An isoleucine on a loop, flanked by a valine and a proline, marks our site on the target, a MobA-like NTP transferase domain-containing protein from Gammaproteobacteria. A 92-residue minibinder meets this loop and the nearby helices with its own helices 2 and 4.

The target sequence: MSAPRTDAALAGIVLAGGQSRRMGRDKAMLPWKEGSLLTHMRALLGEAGAHRVVVSGAYPDFDGVVDVIPGQGPLGGLYSVVQTLPDSTAWVVPVDMPRLDVALLHRLRDAPAAACAIFAGQPLPMRLRIDARTRATLAKLLADADGPRSLRVLQQTLGTVELPALEDAAGRLSNCNTPEQFKELVA

The starting binder: DREFRRLTREIRRVLRRARREGLTPEIRREYDRAMIRLIVYLVANPGYLRAAIPLFRAINRFERRFGIRESPWQNFKRNYLLRLLRRLEAAQ

Here is the predicted structure of the unmutated complex.
């Protein structure tokens, strides 16, 4: 491929809040390698080239963004984070995908122009255009108390390009049971 | 402008209804929904924060009267409102 790479760097967003209560522990702070899932996902975004990494959730050590409207799942976290960013393009990753790698993030970055890019069947990770339209769409979804709260509705509304989830991406896009298995192997 | 007045009227209507009928679960849900709509609007339109101060005082009195300790208003007040108001006052 001979297309020039853009010089515009993406922001990075880790959606870390809103899941820990059901597991009895904060998933973002679960051990992974030399740190936690949260520190690992932040480092991955930095390695991919993010010029700024923002954490969704109440994580003071990471200047995390507290949800403006609590109890709204990943959509509420995303709404809150995009209020803190200028117009930009961002990777959005979940905290529980430690096998995600730079190559997959770069495929999203280089995907055809669209408000959002995802791998087919996977609402995360995504590349997201942050602008007035995205902020307004999130606001409208949250203002409708009986409305849907899924990232897929956001993606359908904004317009999304889907990349194939090929065999070379197998395992890297799944929620991983391997943190315990990997830790046992390394120990 | 017009949306701000509508949101304000909606909140005040729910507050009046709760004072007359008590804070039933139905009225509490209606209140929380109206509050979320107001919060989302104010985040997008912070210029209306000063105009909303009388409403905020009414909301504080209402939540105290009915013993509301956790709500969208309490979260917004705790985490956002004071910082936003300080910025507006400093700009004067």
């Amino acid at each position: 491929m001979s297309a020039p790479r853009t010089d515009a760097a993406l922001a990075g967003i880790v959606l870390a809040g809103g899941q820990s209560r059901r597991m009895g522990r904060d998933k973002a702070m679960l051990p992974w390698k030399e740190g936690s899932l949260l520190t690992h996902m932040r480092a991955l975004l930095g390695e991919a080239g993010a010029h700024r990494v923002v954490v969704s959730g109440a994580y003071p050590d990471f200047d995390g963004v507290v949800d403006v409207i609590p109890g709204q799942g990943p959509l509420g976290g995303l709404y809150s984070v995009v209020q803190t960013l200028p117009d930009s393009t961002a990777w959005v990753v979940p905290v529980d995908m430690p096998r995600l790698d730079v190559a997959l993030l770069h495929r999203l970055r280089d995907a055809p122009a669209a408000a959002c890019a995802i791998f087919a069947g996977q609402p995360l990770p995504m590349r997201l255009r942050i602008d007035a339209r995205t902020r307004a769409t999130l606001a409208k979804l949250l203002a409708d108390a009986d409305g849907p709260r899924s990232l897929r509705v956001l993606q359908q509304t904004l317009g999304t390009v889907e990349l194939p989830a090929l065999e070379d991406a197998a395992g890297r896009l799944s929620n991983c049971n391997t943190p315990e298995q990997f830790k046992e192997l390394v120990a | 402008d017009r949306e701000f007045r509508r949101l304000t009227r909606e909140i005040r209507r729910v507050l009046r209804r709760a004072r007359r009928e008590g804070l039933t679960p139905e009225i509490r849900r209606e209140y929380d929904r109206a509050m979320i709509r107001l919060i989302v609007y104010l985040v997008a339109n912070p210029g209306y924060l000063r105009a909303a101060i009388p409403l905020f005082r009414a909301i504080n009195r209402f939540e105290r009267r009915f013993g509301i300790r956790e709500s969208p208003w309490q979260n917004f007040k705790r985490n956002y409102l004071l910082r936003l108001l300080r910025r507006l006052e400093a700009a004067q």

Every structure and outcome here is computed, and none has been checked by experiment. Each variant changes the best binder so far, the incumbent, and is judged against it.

How does I36L, in helix 2, affect the starting binder?

Prediction: It probably underperforms by a wide margin. Binder Ile36 rests against that loop isoleucine, target Ile69, whereas the leucine variant has no reliable placement on the target. The two side chains are equally large and both nonpolar, so the different branching may be the trouble.

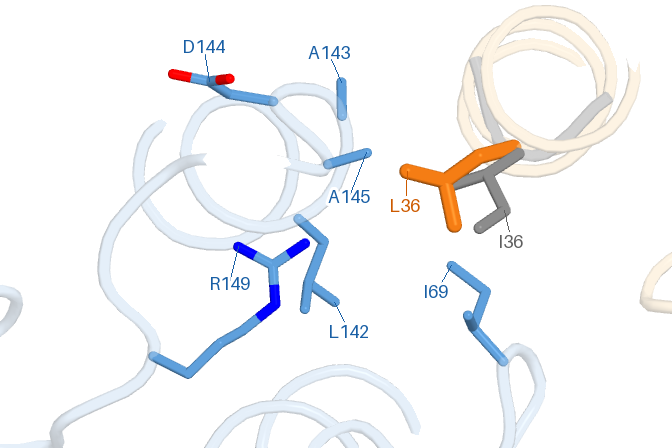
I36L near target Ile69 and Leu142, with the old side chain gray, the new one orange and target residues blue. Each close-up shows one of several predicted models, with close polar atoms joined by dashes; the discussion ignores those that don't recur across predictions.

What do N75K, N79W and Y80H, all in helix 4, do to the strength of the complex?

Prediction: They weaken it greatly, leaving its arrangement uncertain. In the incumbent, binder Asn75 hydrogen-bonds to the backbone of target Asp67 and Val68, while binder Asn79 touches target Val66 and binder Tyr80 bonds to that valine's backbone. Disturbing this hold on the loop is a plausible cause, though no single change can be blamed.

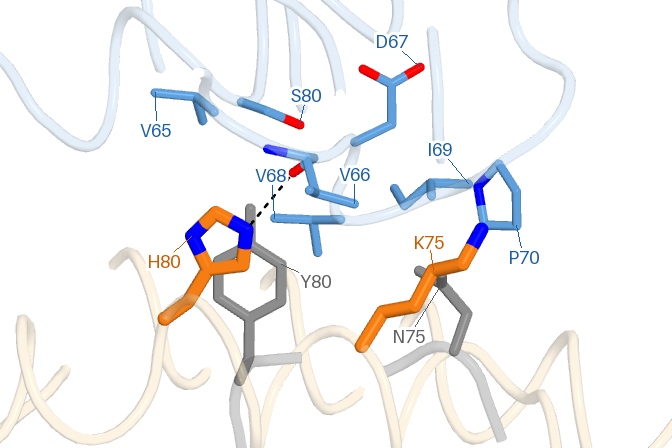
Y80H and N75K along the target loop from Val65 to Pro70.

Does R33Q give a better binder, a worse one or an equivalent?

Prediction: A worse binder. Arg33, in binder helix 2, lies against target Ala145 and forms a salt bridge with target Asp146. Neutral glutamine keeps the alanine contact but loses the bridge, which likely accounts for the decline.

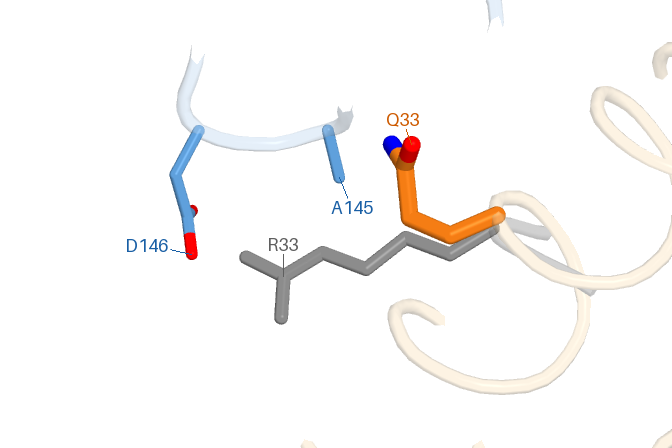
R33Q beside target Ala145 and Asp146.

Does the variant with Y31F, M35L and N79Q outperform the incumbent?

Prediction: No, it underperforms. Positions 31 and 35 of binder helix 2 make no lasting target contact before or after. In helix 4, Gln79 still meets target Val66, and binder Phe76 gains contact with target Val68. These contacts do not explain the loss.

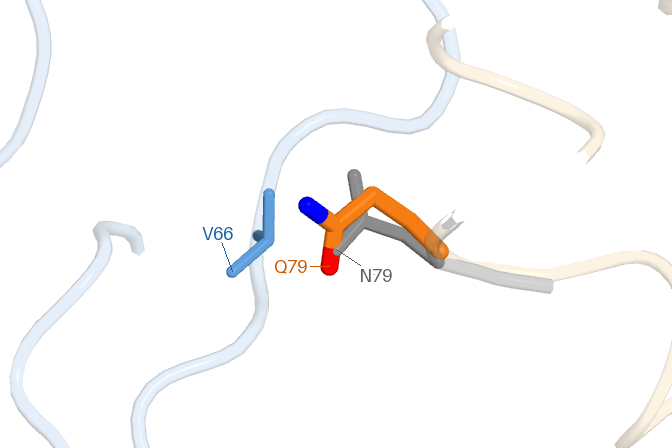
N79Q next to target Val66.

True or false: R37M makes this a weaker binder?

Prediction: True, it becomes much weaker. Both side chains reach from helix 2 to target Ala143, and binder Tyr80 even adds packing against target Val66. A positive charge is gone, but the contacts offer no clear cause.

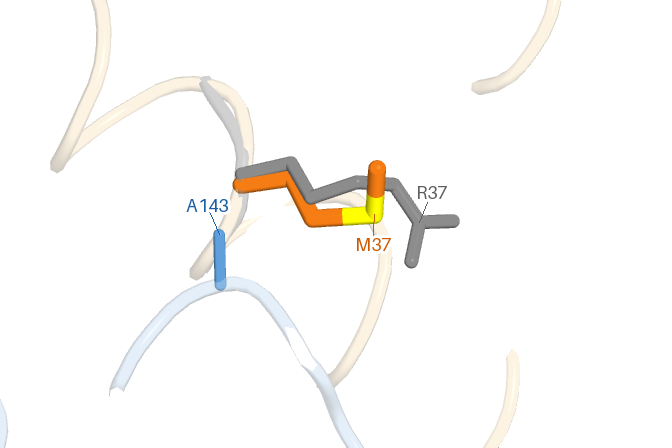
R37M next to target Ala143.

How do N75L, F76Y and N79E together compare with the incumbent?

Prediction: They probably fall far short, and no trustworthy bound structure emerges. In the incumbent's helix 4, Asn75 bonds to the target loop's backbone, Phe76 grazes target Val68, and Asn79 meets target Val66. Leucine has no side-chain group for hydrogen bonding, and glutamate brings negative charge toward a loop carrying target Asp67. Either could hurt, as could the new tyrosine.

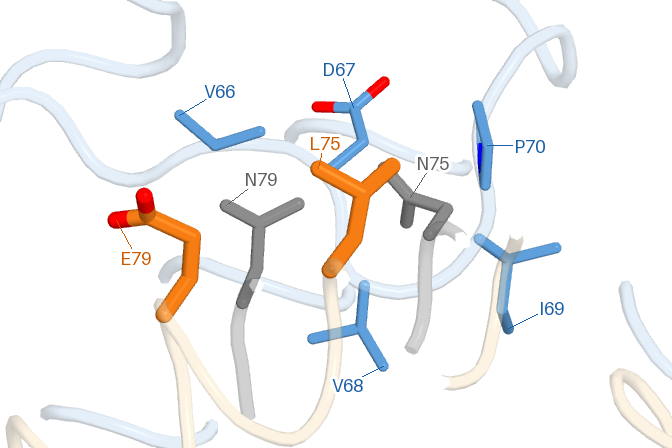
N75L and N79E by the target loop from Val66 to Pro70.

What does V40S do to the strength of the complex?

Prediction: It weakens it sharply. Binder Val40, in helix 2, sits against target Ala139; with serine, the binder finds no convincing way to dock. A small polar side chain seems a poor partner for this nonpolar stretch of target helix.

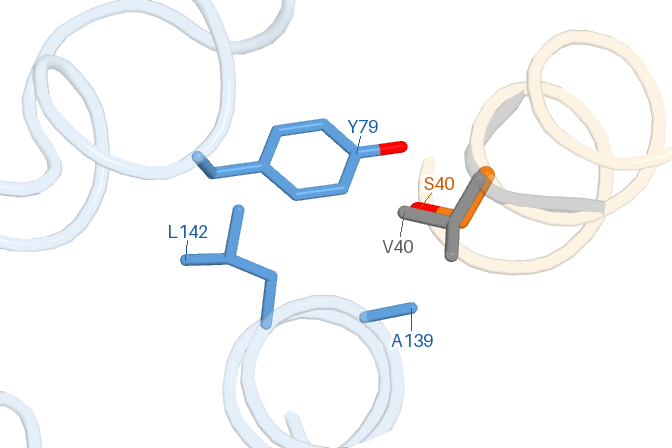
V40S laid onto the earlier design's pose, near target Tyr79, Ala139 and Leu142.

Is the I39V variant better, worse or equivalent?

Prediction: Worse. Ile39 of binder helix 2 presses on target Ile69, while valine, a carbon shorter, only brushes target Val68 and Ile69. The lost reach probably outweighs the packing that binder Tyr80 gains with target Val66.

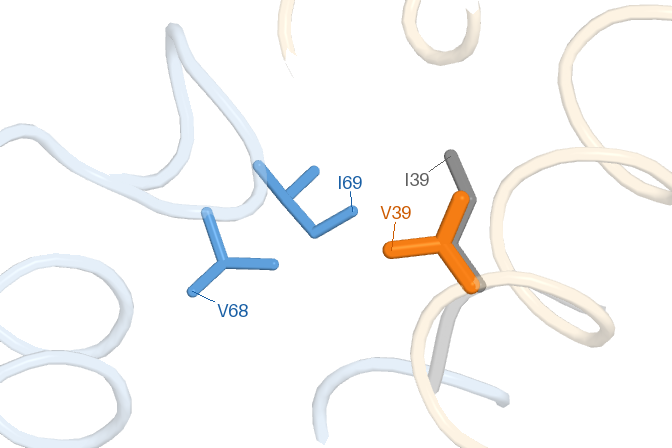
I39V beside target Val68 and Ile69.

Does V40I outperform the incumbent at binding?

Prediction: Yes, it does. Where binder Val40 meets target Ala139, isoleucine also reaches target Ile69, Leu142 and Ala143. The extra carbon appears to fill nonpolar space between the target's loop and helix, consistent with serine's poor showing here. V40I is carried forward.

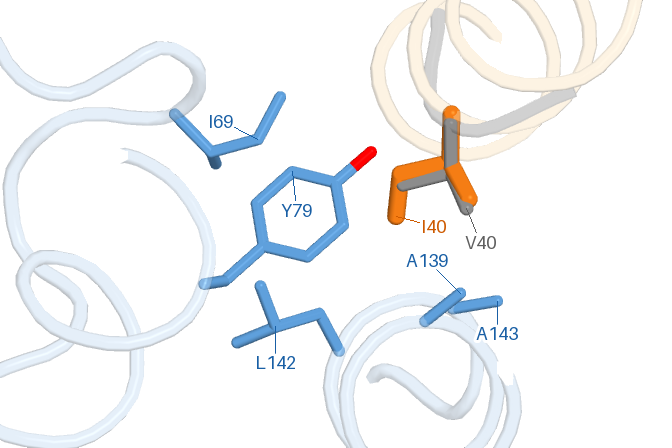
V40I among target Ile69, Ala139, Leu142 and Ala143.

True or false: I36R, V43M and N79H together weaken binding?

Prediction: False, binding becomes stronger. Binder Arg36 keeps the contact with target Ile69, adds target Ala143 and Ala145, and hydrogen-bonds to target Gln72 and the backbone of target Leu142, although it approaches the like charge of target Arg149. Further along helix 2, Met43 retains target Gln83 and adds target Val68. Binder His79 stays against target Val66, while binder Arg37 loses target Ala143.

Arginine's nonpolar stem and polar tip seem suited to this mixed surface, but the gain belongs to the changes as a set. All three join the incumbent.

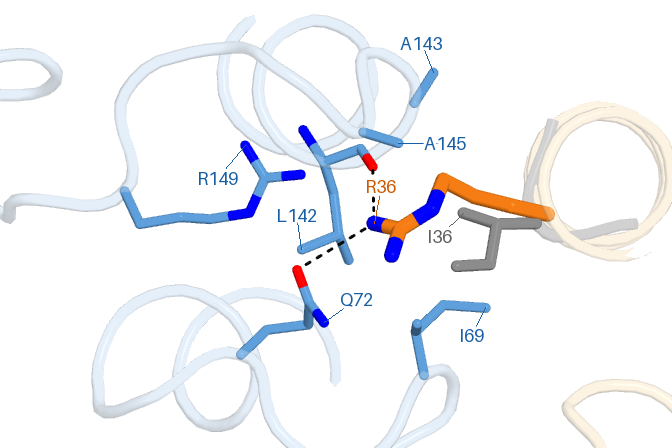
I36R among target Ile69, Gln72, Leu142 and Arg149.

How does the binder fare with R36I, M43I and N75Y?

Prediction: Probably far worse than the incumbent. Binder Ile36 retains only target Ile69, giving up arginine's hydrogen bonds, while binder Ile43 keeps methionine's partners. Binder Tyr75 spreads along the target loop, keeping the backbone bond to Asp67 but losing that to Val68. The missing bonds may matter most, since new contacts from binder Arg37 to target Ala143 and binder Tyr80 to target Asp67 do not rescue the variant.

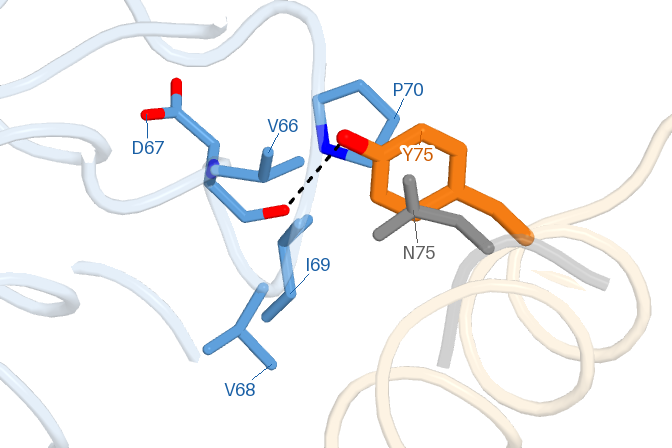
N75Y along target Val66, Asp67, Val68 and Pro70.

What does P72L do to the strength of the complex?

Prediction: It strengthens it. Pro72, in binder helix 4, has no consistent target partner, whereas leucine reaches target Ile69. Covering that nonpolar side chain from another helix is the likely benefit, though removing proline may also affect the backbone. The incumbent now includes P72L.

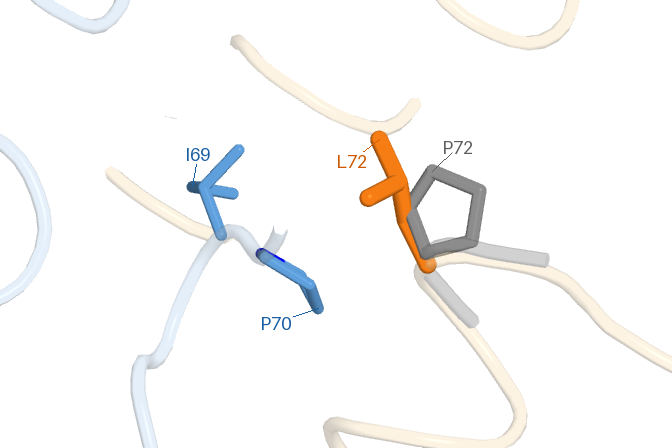
P72L beside target Ile69 and Pro70.

Do I39Q, I40L and L72G make a better binder, a worse one or an equivalent?

Prediction: A far worse binder. Glycine at binder position 72 loses target Ile69, and binder Leu40 loses target Ala139 while keeping the rest, including target Tyr79. Binder Ile39 only skims the loop in the incumbent; glutamine does contact target Ile69, but is polar. Poorer nonpolar packing is a reasonable reading, with each change's share unknown.

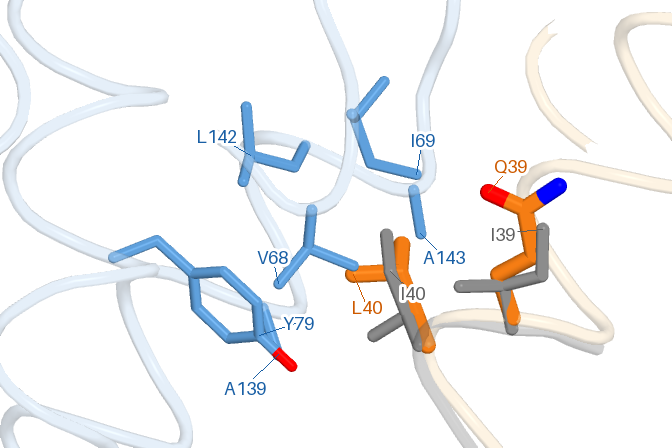
I40L and I39Q near target Ile69, Tyr79 and Ala139.

Does the M43W variant bind better than the incumbent?

Prediction: No, it underperforms badly. Tryptophan keeps methionine's target partners, Val68 and Gln83, adds target Tyr79, Ser80 and Thr84, and bonds to that serine's backbone. Binder Ile40, Leu72 and Tyr80 gain contacts too, so the contacts alone cannot explain the drop. Perhaps the rigid ring strains a fit that flexible methionine accommodates.

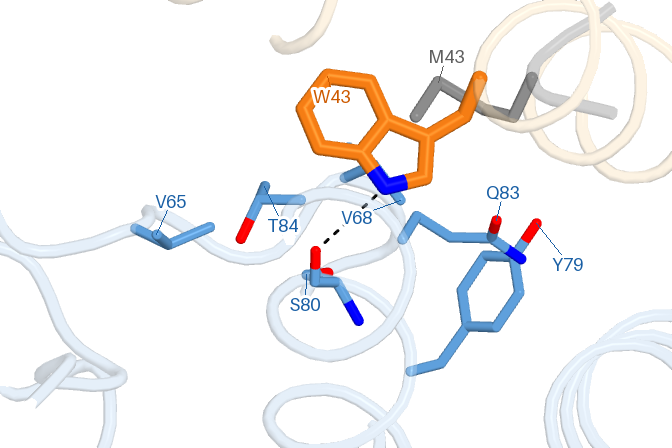
M43W among target Val68, Tyr79, Ser80, Gln83 and Thr84.

True or false: N75W weakens the binder's hold?

Prediction: False; binding barely shifts, and the incumbent stays. Binder Trp75 keeps the contact with target Pro70 and the backbone bond to target Asp67, trading the bond to target Val68 for packing against target Val66. Binder Leu72 also picks up target Pro70. Gains and losses may simply cancel.

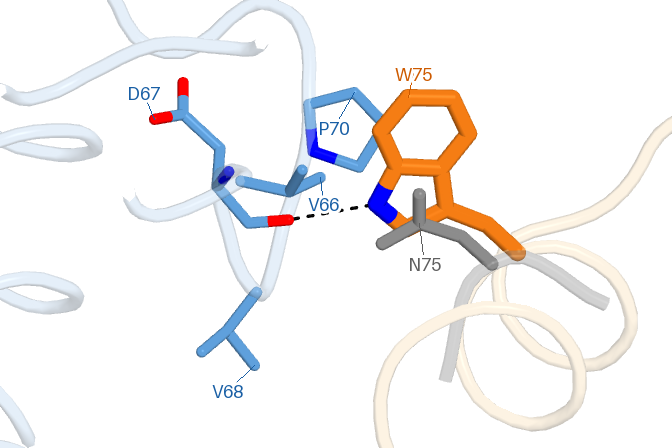
N75W beside target Val66, Asp67, Val68 and Pro70.

How does Y80R measure up against the incumbent?

Prediction: It probably underperforms. Arginine at this helix 4 position still lies against target Val68, but tyrosine's hydrogen bond to the backbone of target Val66 disappears. The ring presumably holds its hydroxyl in a position that the more flexible arginine does not reproduce.

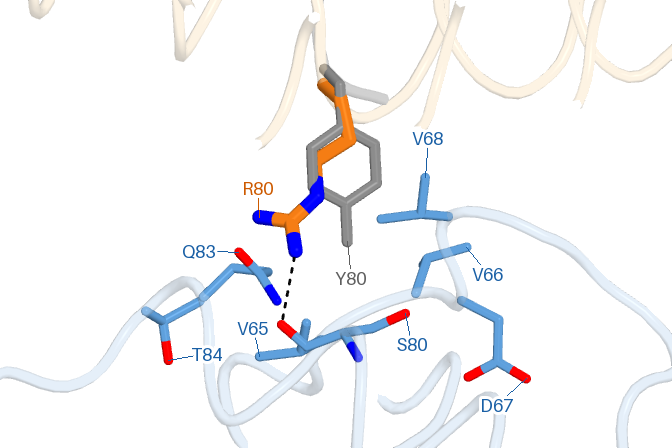
Y80R near target Val66, Val68 and Gln83.

What does R36F do to the strength of the complex?

Prediction: It weakens it severely. Binder Phe36 touches target Ile69, Gln72 and Leu142, but loses arginine's hydrogen bonds and its contacts with target Ala143 and Ala145. Binder Ile40 also parts from target Ala143. Because this change comes alone, it suggests that arginine's reach and polar tip provide something nonpolar bulk cannot.

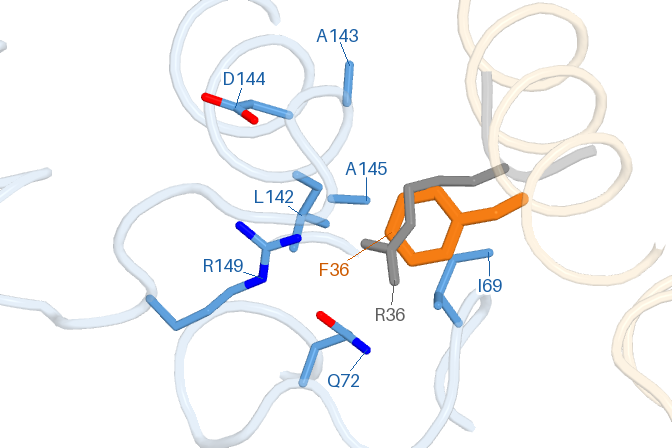
R36F among target Ile69, Gln72, Leu142 and Ala143.

The best design overall carries I36R, V40I, M43 in place of Val43 (V43M), P72L and N79H. It is predicted to bind far better than the start, with a confidently modelled interface.

Its sequence: DREFRRLTREIRRVLRRARREGLTPEIRREYDRAMRRLIIYLMANPGYLRAAIPLFRAINRFERRFGIRESLWQNFKRHYLLRLLRRLEAAQ

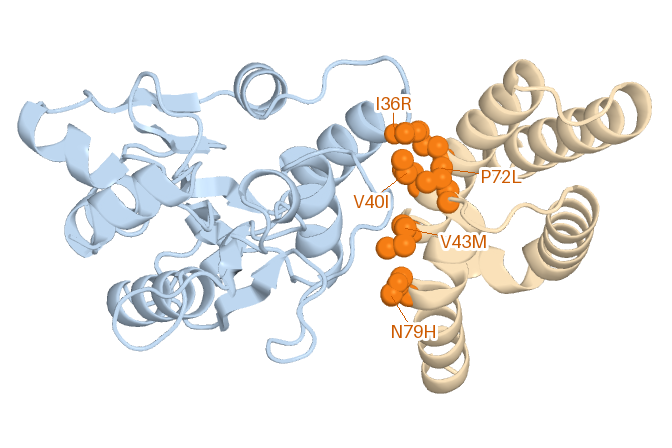
The final complex, target pale blue and binder pale orange, with side chains that differ from the start as orange spheres.

So what does this target want from a binder? The predictions favor well-fitted nonpolar side chains around target Ile69: isoleucine at binder position 40, spanning loop and helix, and leucine at 72. They favor arginine at binder position 36, packing on the same isoleucine while bonding to target Gln72 and the backbone of target Leu142. Along the target loop's backbone they favor hydrogen-bonding partners, namely tyrosine at binder position 80 and asparagine at 75, where tryptophan does about as well.

Binder Met43 and His79 cover target Val68 and Val66 respectively, though neither is introduced alone. Binder Arg33, Arg37 and Ile39 also look worth keeping, since replacing each sets back the starting design, even though the final model lacks the Arg33 salt bridge.

On the binder, the predictions disfavor leucine or phenylalanine at 36, serine at 40, tryptophan at 43 and arginine at 80. Touching more of this target is no guarantee of stronger predicted binding; the side chain's shape and polar groups have to suit the surface it meets.